# An antibody against the RnfB subunit of Annandia

A lone tryptophan, set in a strand among hydrophobic and charged neighbours, marks this site on subunit B of the RnfABCDGE type electron transport complex from Annandia. The binder is an antibody Fv. All structures and shifts in binding described here come from computation, and none from measurement.

Target, possibly a single domain: MNNKKKKKLRIYAWIDEKNCIGCNKCLKKCPNNAIVGSRGFLHTIINKNCIGCTLCISQCPTKCIDMYTKI

Starting binder: VH: EVKLVESGGGLVQPGGSLTLSCATSGFPFEYFRMYWVRQTPEKRLEWVAYIRYGGDDKYYSDAVKGRFTISRDNAKNTLFLQMSRLKSEDTAVYYCARNNGRILDYWGQGTSVTVSS VL: DVVMTQTPLSLPVSLGDQASISCRSSQSVPDKYGNYYLHWYLQKPGQSPKLLIYKVSNRLSGVPDRFSGSGSGTDFTLKISRVEAEDLGVYFCSQDLGGESVTFGGGTKLEIK

Structure prediction before any mutation:
Amino acid sequence: MNNKKKKKLRIYAWIDEKNCIGCNKCLKKCPNNAIVGSRGFLHTIINKNCIGCTLCISQCPTKCIDMYTKI
Amino acid sequence: EVKLVESGGGLVQPGGSLTLSCATSGFPFEYFRMYWVRQTPEKRLEWVAYIRYGGDDKYYSDAVKGRFTISRDNAKNTLFLQMSRLKSEDTAVYYCARNNGRILDYWGQGTSVTVSS
Amino acid sequence: DVVMTQTPLSLPVSLGDQASISCRSSQSVPDKYGNYYLHWYLQKPGQSPKLLIYKVSNRLSGVPDRFSGSGSGTDFTLKISRVEAEDLGVYFCSQDLGGESVTFGGGTKLEIK
């Protein structure tokens, strides 16, 4: 099979905002400023800044961060 | 290429046990939620269980709670469903599926479980 | 509990016909941005379900443009503008309810009359 045109799978962090409590821990941990929000408010991911490093996942006290890949 | 391959199905008597496996490749398995979904003989689809990336957070439909255990081995890229105290109502084709941003985007081919006297 | 009701249960067509399949949710379940995690799958004979359309109207890569999805609130529709033989099988809608569960419609069998 010719693999020359195969795209590298890129993964991104994704926040399930239903369970986000706005604790800010994920924002403070992100090395590439991919997370926006403020204390007490929902947080979201800026995809272009997300490098897929997964460091934010362990910081979330409500476990509301997962990884996804674009379809 | 994302691949999901279920195995371990078979014929079992009521009250019996089976363990299903789902071998995966083509994606970083340890970072995705994984689901078991079953299709009854009437062709209805029902979610059975799902498990978060770390393996400690497990969720079950009411129909299987207390009888089934979902687990994962992230080093081997494998999802499991341990089924016990099986009932005729558990007869179905069991699929594993990847959850990708609240979309079950890839499903395996399924493994058949028949619970019959 | 959110119930997905799919109609019709059986949809006989001639090749080339337009087909329309309805999926109704007992409750409206959008996210904060107004997105619905309502998806359509096609299960061809002898196969597992395959994703066709995600988040109401987005076609998966490789899905022909004769497939279109629409809807909001509690009412969602899949349309096929010109049914081909490869489109035959059972269609399921599903909705992701915010990380606790996924529900499925009862299925619609698209078949030649």

Heavy and light chain residues carry H: and L:, while target residues, such as that tryptophan, W14, have no prefix. Numbering runs sequentially along each chain and follows no antibody scheme. Each round modifies the reference, the best design so far.

## The rim and the face around Y68

In round 1, predicted affinity after H:D105->E/L:G98->R stands below that of the reference. Originally H:D105 in CDR-H3 only grazes I71, and L:G98 in CDR-L3 grazes D16 and K18. The variant has no reliable pose, so the cause is unclear, and the starting design stays.

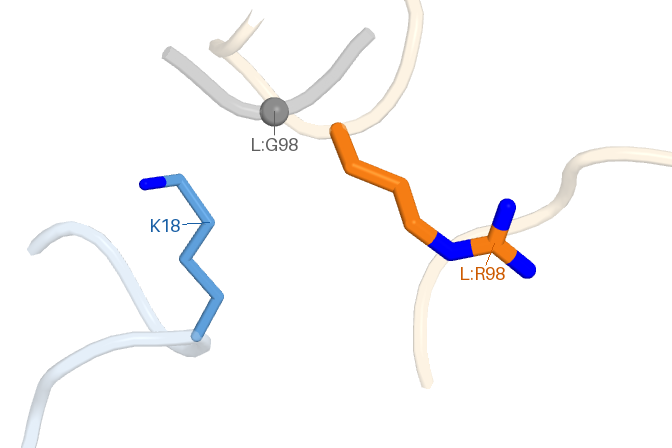
L:G98->R beside target K18, with the old side chain gray, the new one orange and the target blue. Dashes in these pictures mark polar contacts in a single prediction; a bond that most other predictions lack is treated as absent in the text.

Introduce H:F32->W/H:G101->R in round 2 and what you get is a predicted improvement in binding. In CDR-H1, tryptophan keeps phenylalanine's contacts with I11, Y68 and T69 and adds M67. In CDR-H3, where glycine hardly reached Y68, arginine lies against W14 and Y68 and hydrogen bonds to the latter. Fuller coverage of this face plausibly outweighs the salt bridges lost to D66 and K63. Both changes enter the reference.

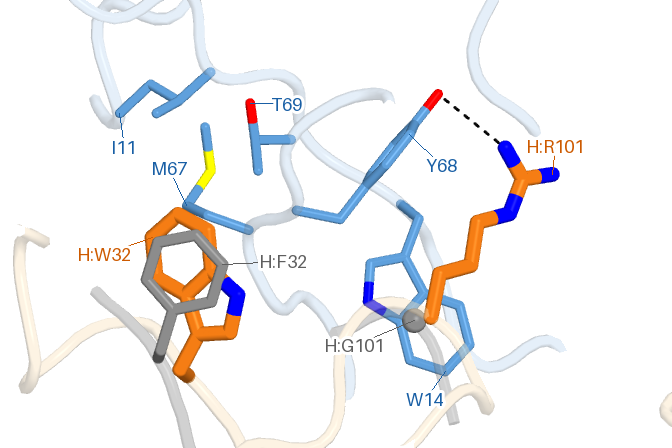
H:F32->W/H:G101->R with target I11, W14, M67, Y68 and T69.

## The charged patches and I57

Due to H:R33->K/H:Y53->L/L:K32->L in round 3, the modelled interaction is reinforced. H:K33 in CDR-H1 keeps the salt bridge to D66 but gives up D16 and W14. H:L53 in CDR-H2 stays against I57, shedding tyrosine's hydrogen bond to that backbone and its contacts with K63 and I65. L:L32 in CDR-L1 trades a salt bridge with E17 for packing on E17 and L42. Nearby, H:R52 gains a hydrogen bond to the I65 backbone. Leucine may suit the hydrophobic spots, but no change is isolated, and all three carry forward.

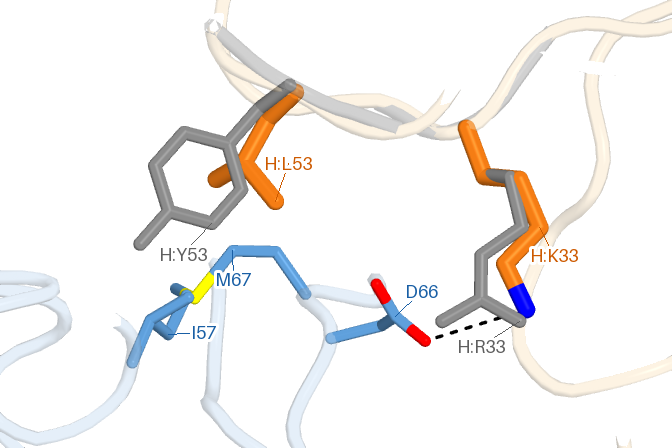
H:Y53->L/H:R33->K near target I57, D66 and M67, with the old binder laid onto the new pose.

With H:R52->F/H:D57->Y/L:L32->Y in place in round 4, the binder is predicted to underperform the reference by a wide margin. In CDR-H2, phenylalanine loses arginine's bonds to D66 and the I65 backbone. H:Y57 still touches K63 but cannot form the salt bridge that aspartate makes in the current reference. L:Y32 leaves L42 and scarcely meets E17. Uncharged rings seem poor partners for this charged surface.

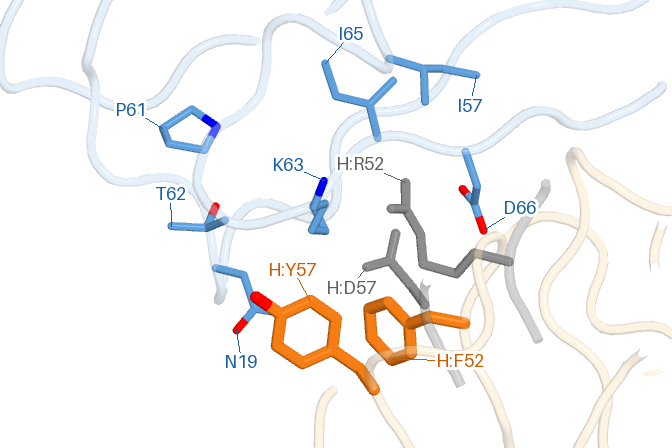
H:R52->F/H:D57->Y with target K63, I65, D66 and their neighbours.

## CDR-H3 over W14, Y68 and T69

In round 5, H:N100->F/H:R101->Y lowers predicted binding sharply. H:N100 normally nestles against Y68 and T69 and hydrogen bonds to the T69 backbone, which a phenylalanine side chain cannot do. H:R101 loses its charge as well. No dependable pose emerges, so crowding by the rings is only a guess.

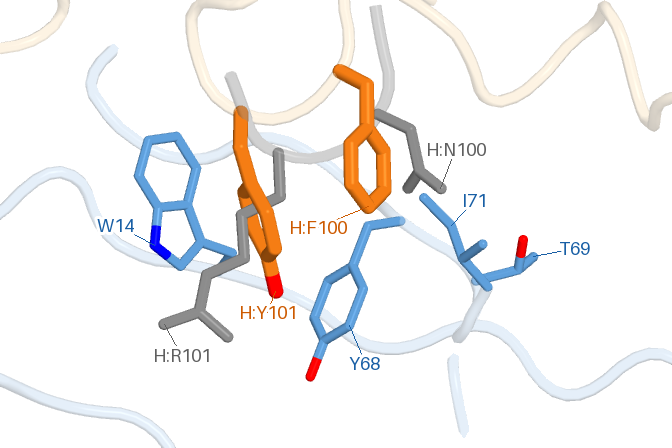
H:N100->F/H:R101->Y with target W14, Y68, T69 and I71.

Computed binding with H:R101->S/L:Y54->E worsens in round 6. Serine still touches W14 and Y68, but without the hydrogen bond or the positive charge that can interact favorably with aromatic rings. Framework position L:54 still meets I71, though a carboxylate is probably a poorer neighbour for isoleucine than tyrosine is.

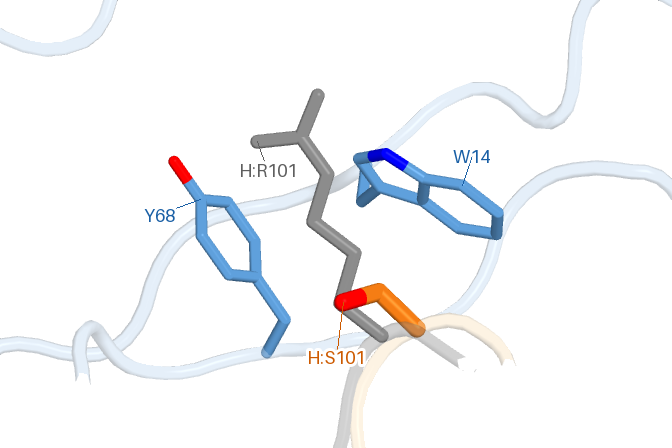
H:R101->S beside target W14 and Y68.

In round 7, predicted affinity after H:R101->K/L:Y33->W stands about level with that of the reference, which is retained. Lysine covers W14 and Y68 without the hydrogen bond. In CDR-L1, tryptophan loses tyrosine's hydrogen bond to E17 and only brushes it. Neither bond looks essential, and a long, positive side chain may be what counts at H:101.

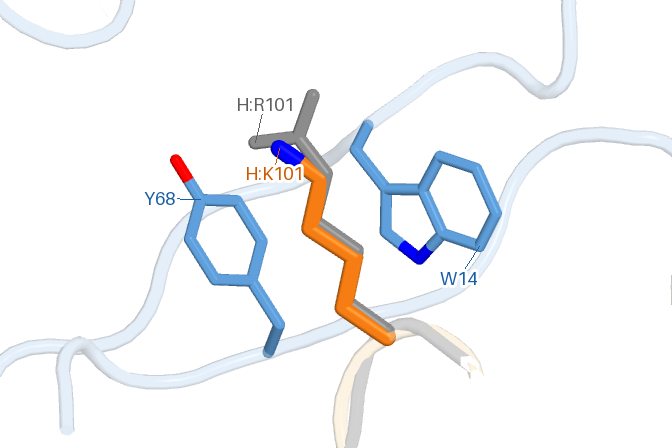
H:R101->K beside target W14 and Y68.

Introduce H:R101->Y/H:R102->Y/L:Y54->R in round 8 and modelled binding declines. H:Y101 rests on W14 and Y68 but drops the hydrogen bond. H:Y102 stays on W14 and gains a hydrogen bond to D16, while L:R54 remains against I71. The cost may lie in removing positive charge from CDR-H3, or in placing it beside I71.

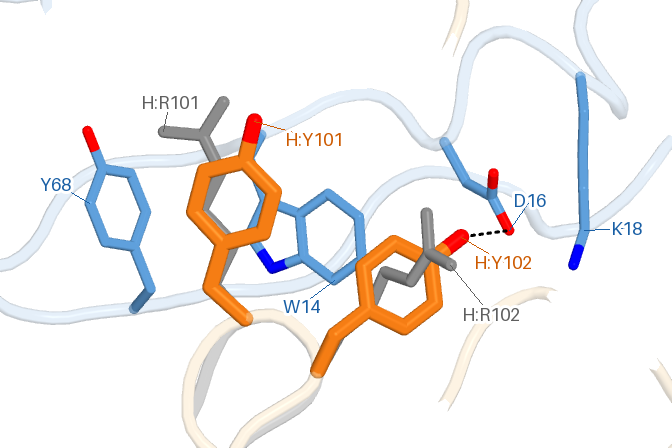
H:R101->Y/H:R102->Y with target W14, D16, K18 and Y68.

## The patch formed by I11, T54 and I57

Due to H:Y31->K/H:L53->W/H:R102->Q in round 9, the predicted interaction is undermined. H:K31 in CDR-H1 keeps tyrosine's contacts with I11, T54 and M67. H:W53 touches S58 as well as I57, and H:Q102 stays on W14. The contacts do not explain the loss, although lysine brings a charge into largely nonpolar surroundings.

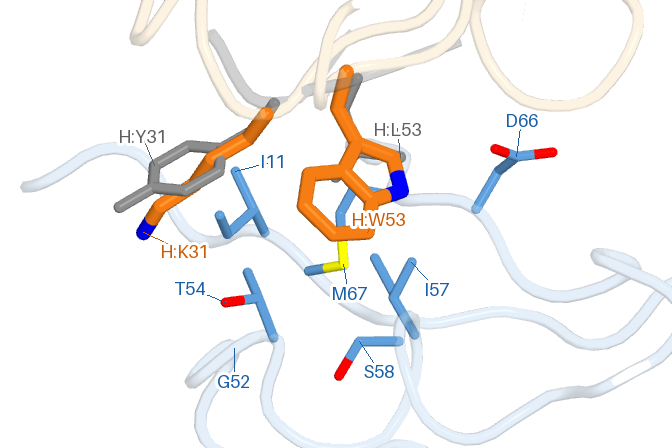
H:Y31->K/H:L53->W near target I11, T54, I57, S58 and M67.

With H:Y31->A/H:L53->I in place in round 10, the binder roughly matches the reference in predicted binding and does not replace it. Alanine only skims I11, T54 and M67, while isoleucine adds T54 to its contact with I57, and H:P28 picks up I11. Either the tyrosine ring contributes little, or the new packing makes up for it.

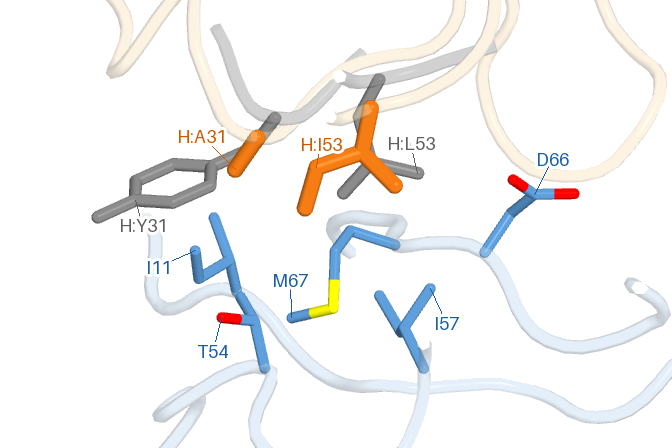
H:Y31->A/H:L53->I with target I11, T54, I57 and M67.

## Along the stretch from K63 to I71

In round 11, H:R52->I/H:D57->Y/H:R102->F lowers computed binding greatly. Isoleucine forfeits the bonds to D66 and the I65 backbone, and H:Y57 again lacks the K63 salt bridge. H:F102 packs against W14 and D16. The echo of round 4 suggests that the CDR-H2 charge pair matters, though neither round separates its members.

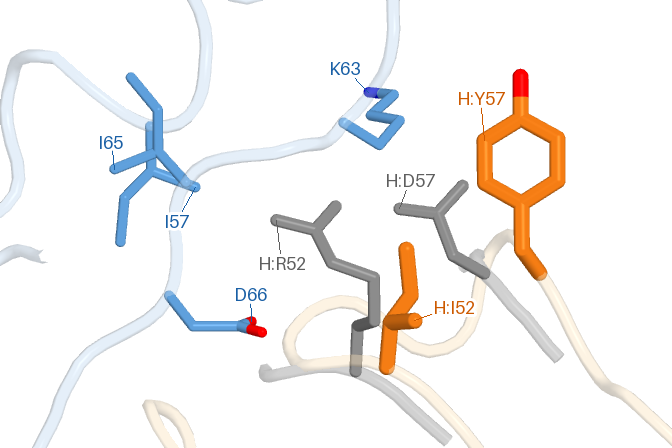
H:R52->I/H:D57->Y with target I57, K63, I65 and D66.

Predicted binding with H:N100->H/L:L32->Q/L:Y54->V worsens severely in round 12. The changes replace the asparagine bonded to T69, the leucine against E17 and L42, and the tyrosine on I71. Histidine can donate a hydrogen bond, but its ring may not fit where the amide does. Without a credible pose, this remains conjecture.

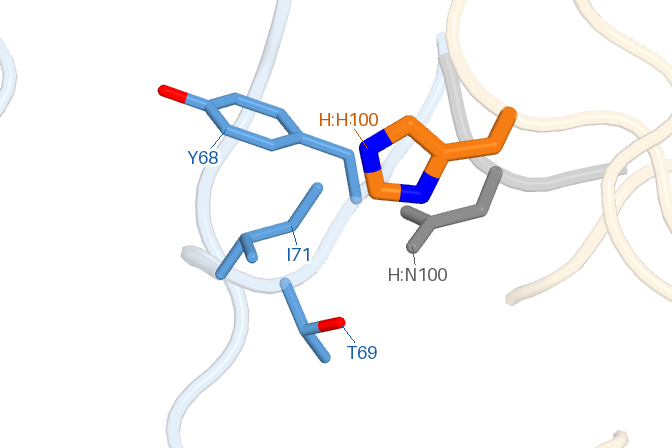
H:N100->H near target Y68, T69 and I71.

In round 13, expected affinity after H:P28->M/H:N100->I/H:R101->M stands far below that of the reference. Gone are the CDR-H1 proline against L9 and the side chains that hydrogen bond to T69 and Y68. Again the pose is unresolved. This happens whenever H:N100 is replaced, which points to that asparagine, although it never changes alone.

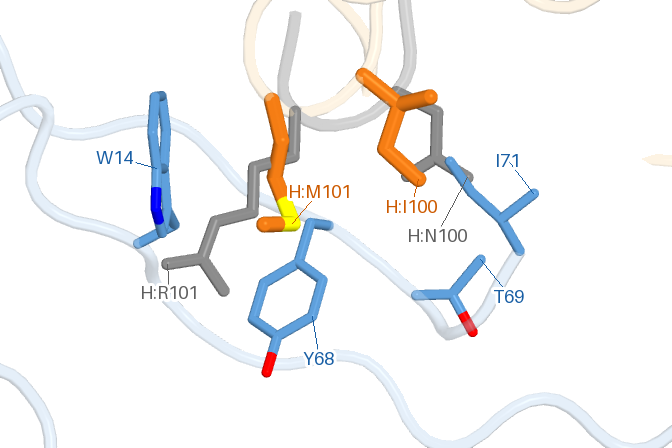
H:N100->I/H:R101->M with target W14, Y68, T69 and I71.

Introduce H:W32->F/H:R101->A/L:L32->Y in round 14 and the prediction is a steep decline in binding. Phenylalanine still meets I11, Y68 and T69, and alanine still meets W14 and Y68, but both are smaller and the Y68 hydrogen bond disappears. L:Y32 keeps L42 and loses E17. Thinner coverage of the aromatic face may be responsible, though L:Y32 also features in the large loss of round 4.

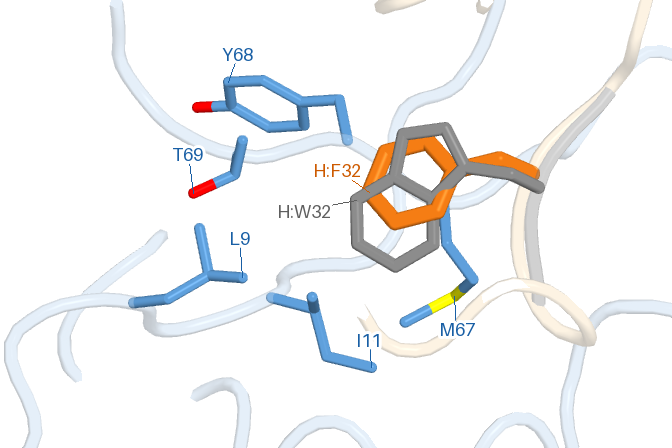
H:W32->F with target L9, I11, M67, Y68 and T69.

## The light chain side

Due to L:V56->A/L:G99->K in round 15, the modelled interaction is strengthened. Position L:56 in CDR-L2 has no lasting target contact either way. In CDR-L3, glycine only grazed D16, whereas lysine reaches N19 and hydrogen bonds to the T62 backbone. That added reach is the likelier explanation, even as H:N100 slips off Y68. Both changes join the reference.

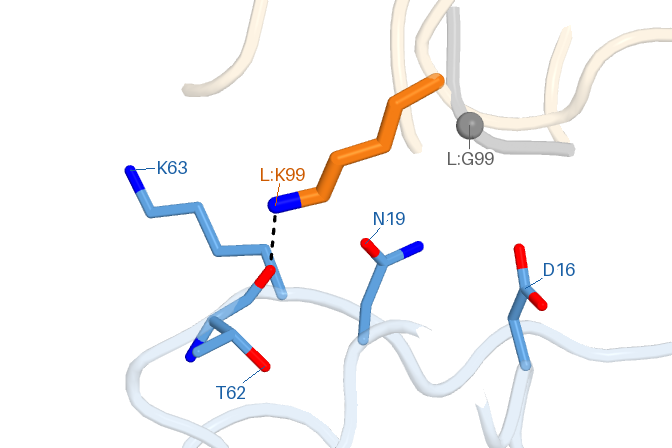
L:G99->K with target D16, N19, T62 and K63.

With H:E30->Y/L:Y33->K in place in round 16, the binder is predicted to perform about as well as the reference, which stays. Neither residue at H:30 in CDR-H1 engages the target steadily. L:K33 exchanges tyrosine's packing and hydrogen bond with E17 for a salt bridge, apparently an even trade.

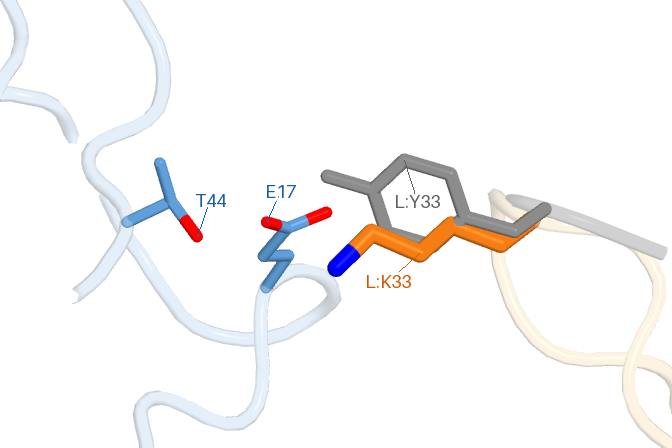
L:Y33->K near target E17 and T44.

## The whole interface

The best design comes from round 15 and carries H:F32->W/H:R33->K/H:Y53->L/H:G101->R/L:K32->L/L:V56->A/L:G99->K. Its predicted binding is far better than the start's, with moderate confidence in the modelled interface.

Final binder: VH: EVKLVESGGGLVQPGGSLTLSCATSGFPFEYWKMYWVRQTPEKRLEWVAYIRLGGDDKYYSDAVKGRFTISRDNAKNTLFLQMSRLKSEDTAVYYCARNNRRILDYWGQGTSVTVSS VL: DVVMTQTPLSLPVSLGDQASISCRSSQSVPDLYGNYYLHWYLQKPGQSPKLLIYKASNRLSGVPDRFSGSGSGTDFTLKISRVEAEDLGVYFCSQDLGKESVTFGGGTKLEIK

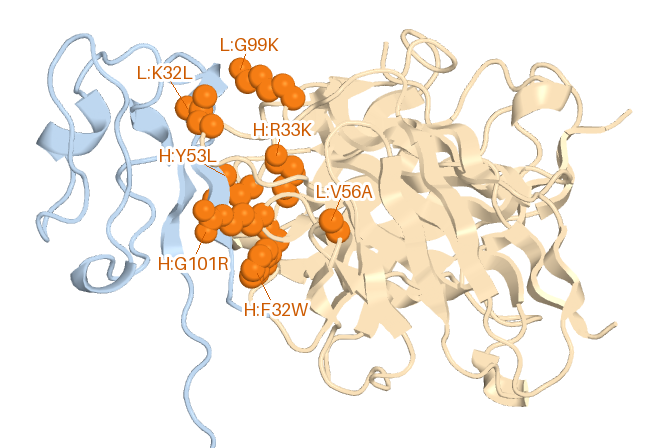
The final complex, with the target pale blue, the binder pale orange and side chains that differ from the start as orange spheres.

## What the target asks for

Because changes come in groups, preferences at single positions are inferences. Over W14, Y68 and T69, the predictions favor tryptophan at H:32, a long positive side chain at H:101, and asparagine at H:100 bonded to the T69 backbone. The charged patch calls for complementary partners: H:R52 and H:K33 for D66, and H:D57 for K63.

Toward the edges, the predictions favor leucine or isoleucine at H:53 against I57, leucine at L:32 beside E17, tyrosine at L:54 on I71, and lysine at L:99 reaching N19 and T62. Positions H:30 and L:33 appear tolerant, and H:31 accepts alanine alongside H:I53.

They argue against replacing H:N100, making the CDR-H2 charge pair hydrophobic or aromatic, leaving H:101 uncharged, or putting tyrosine at L:32 or a charge at L:54.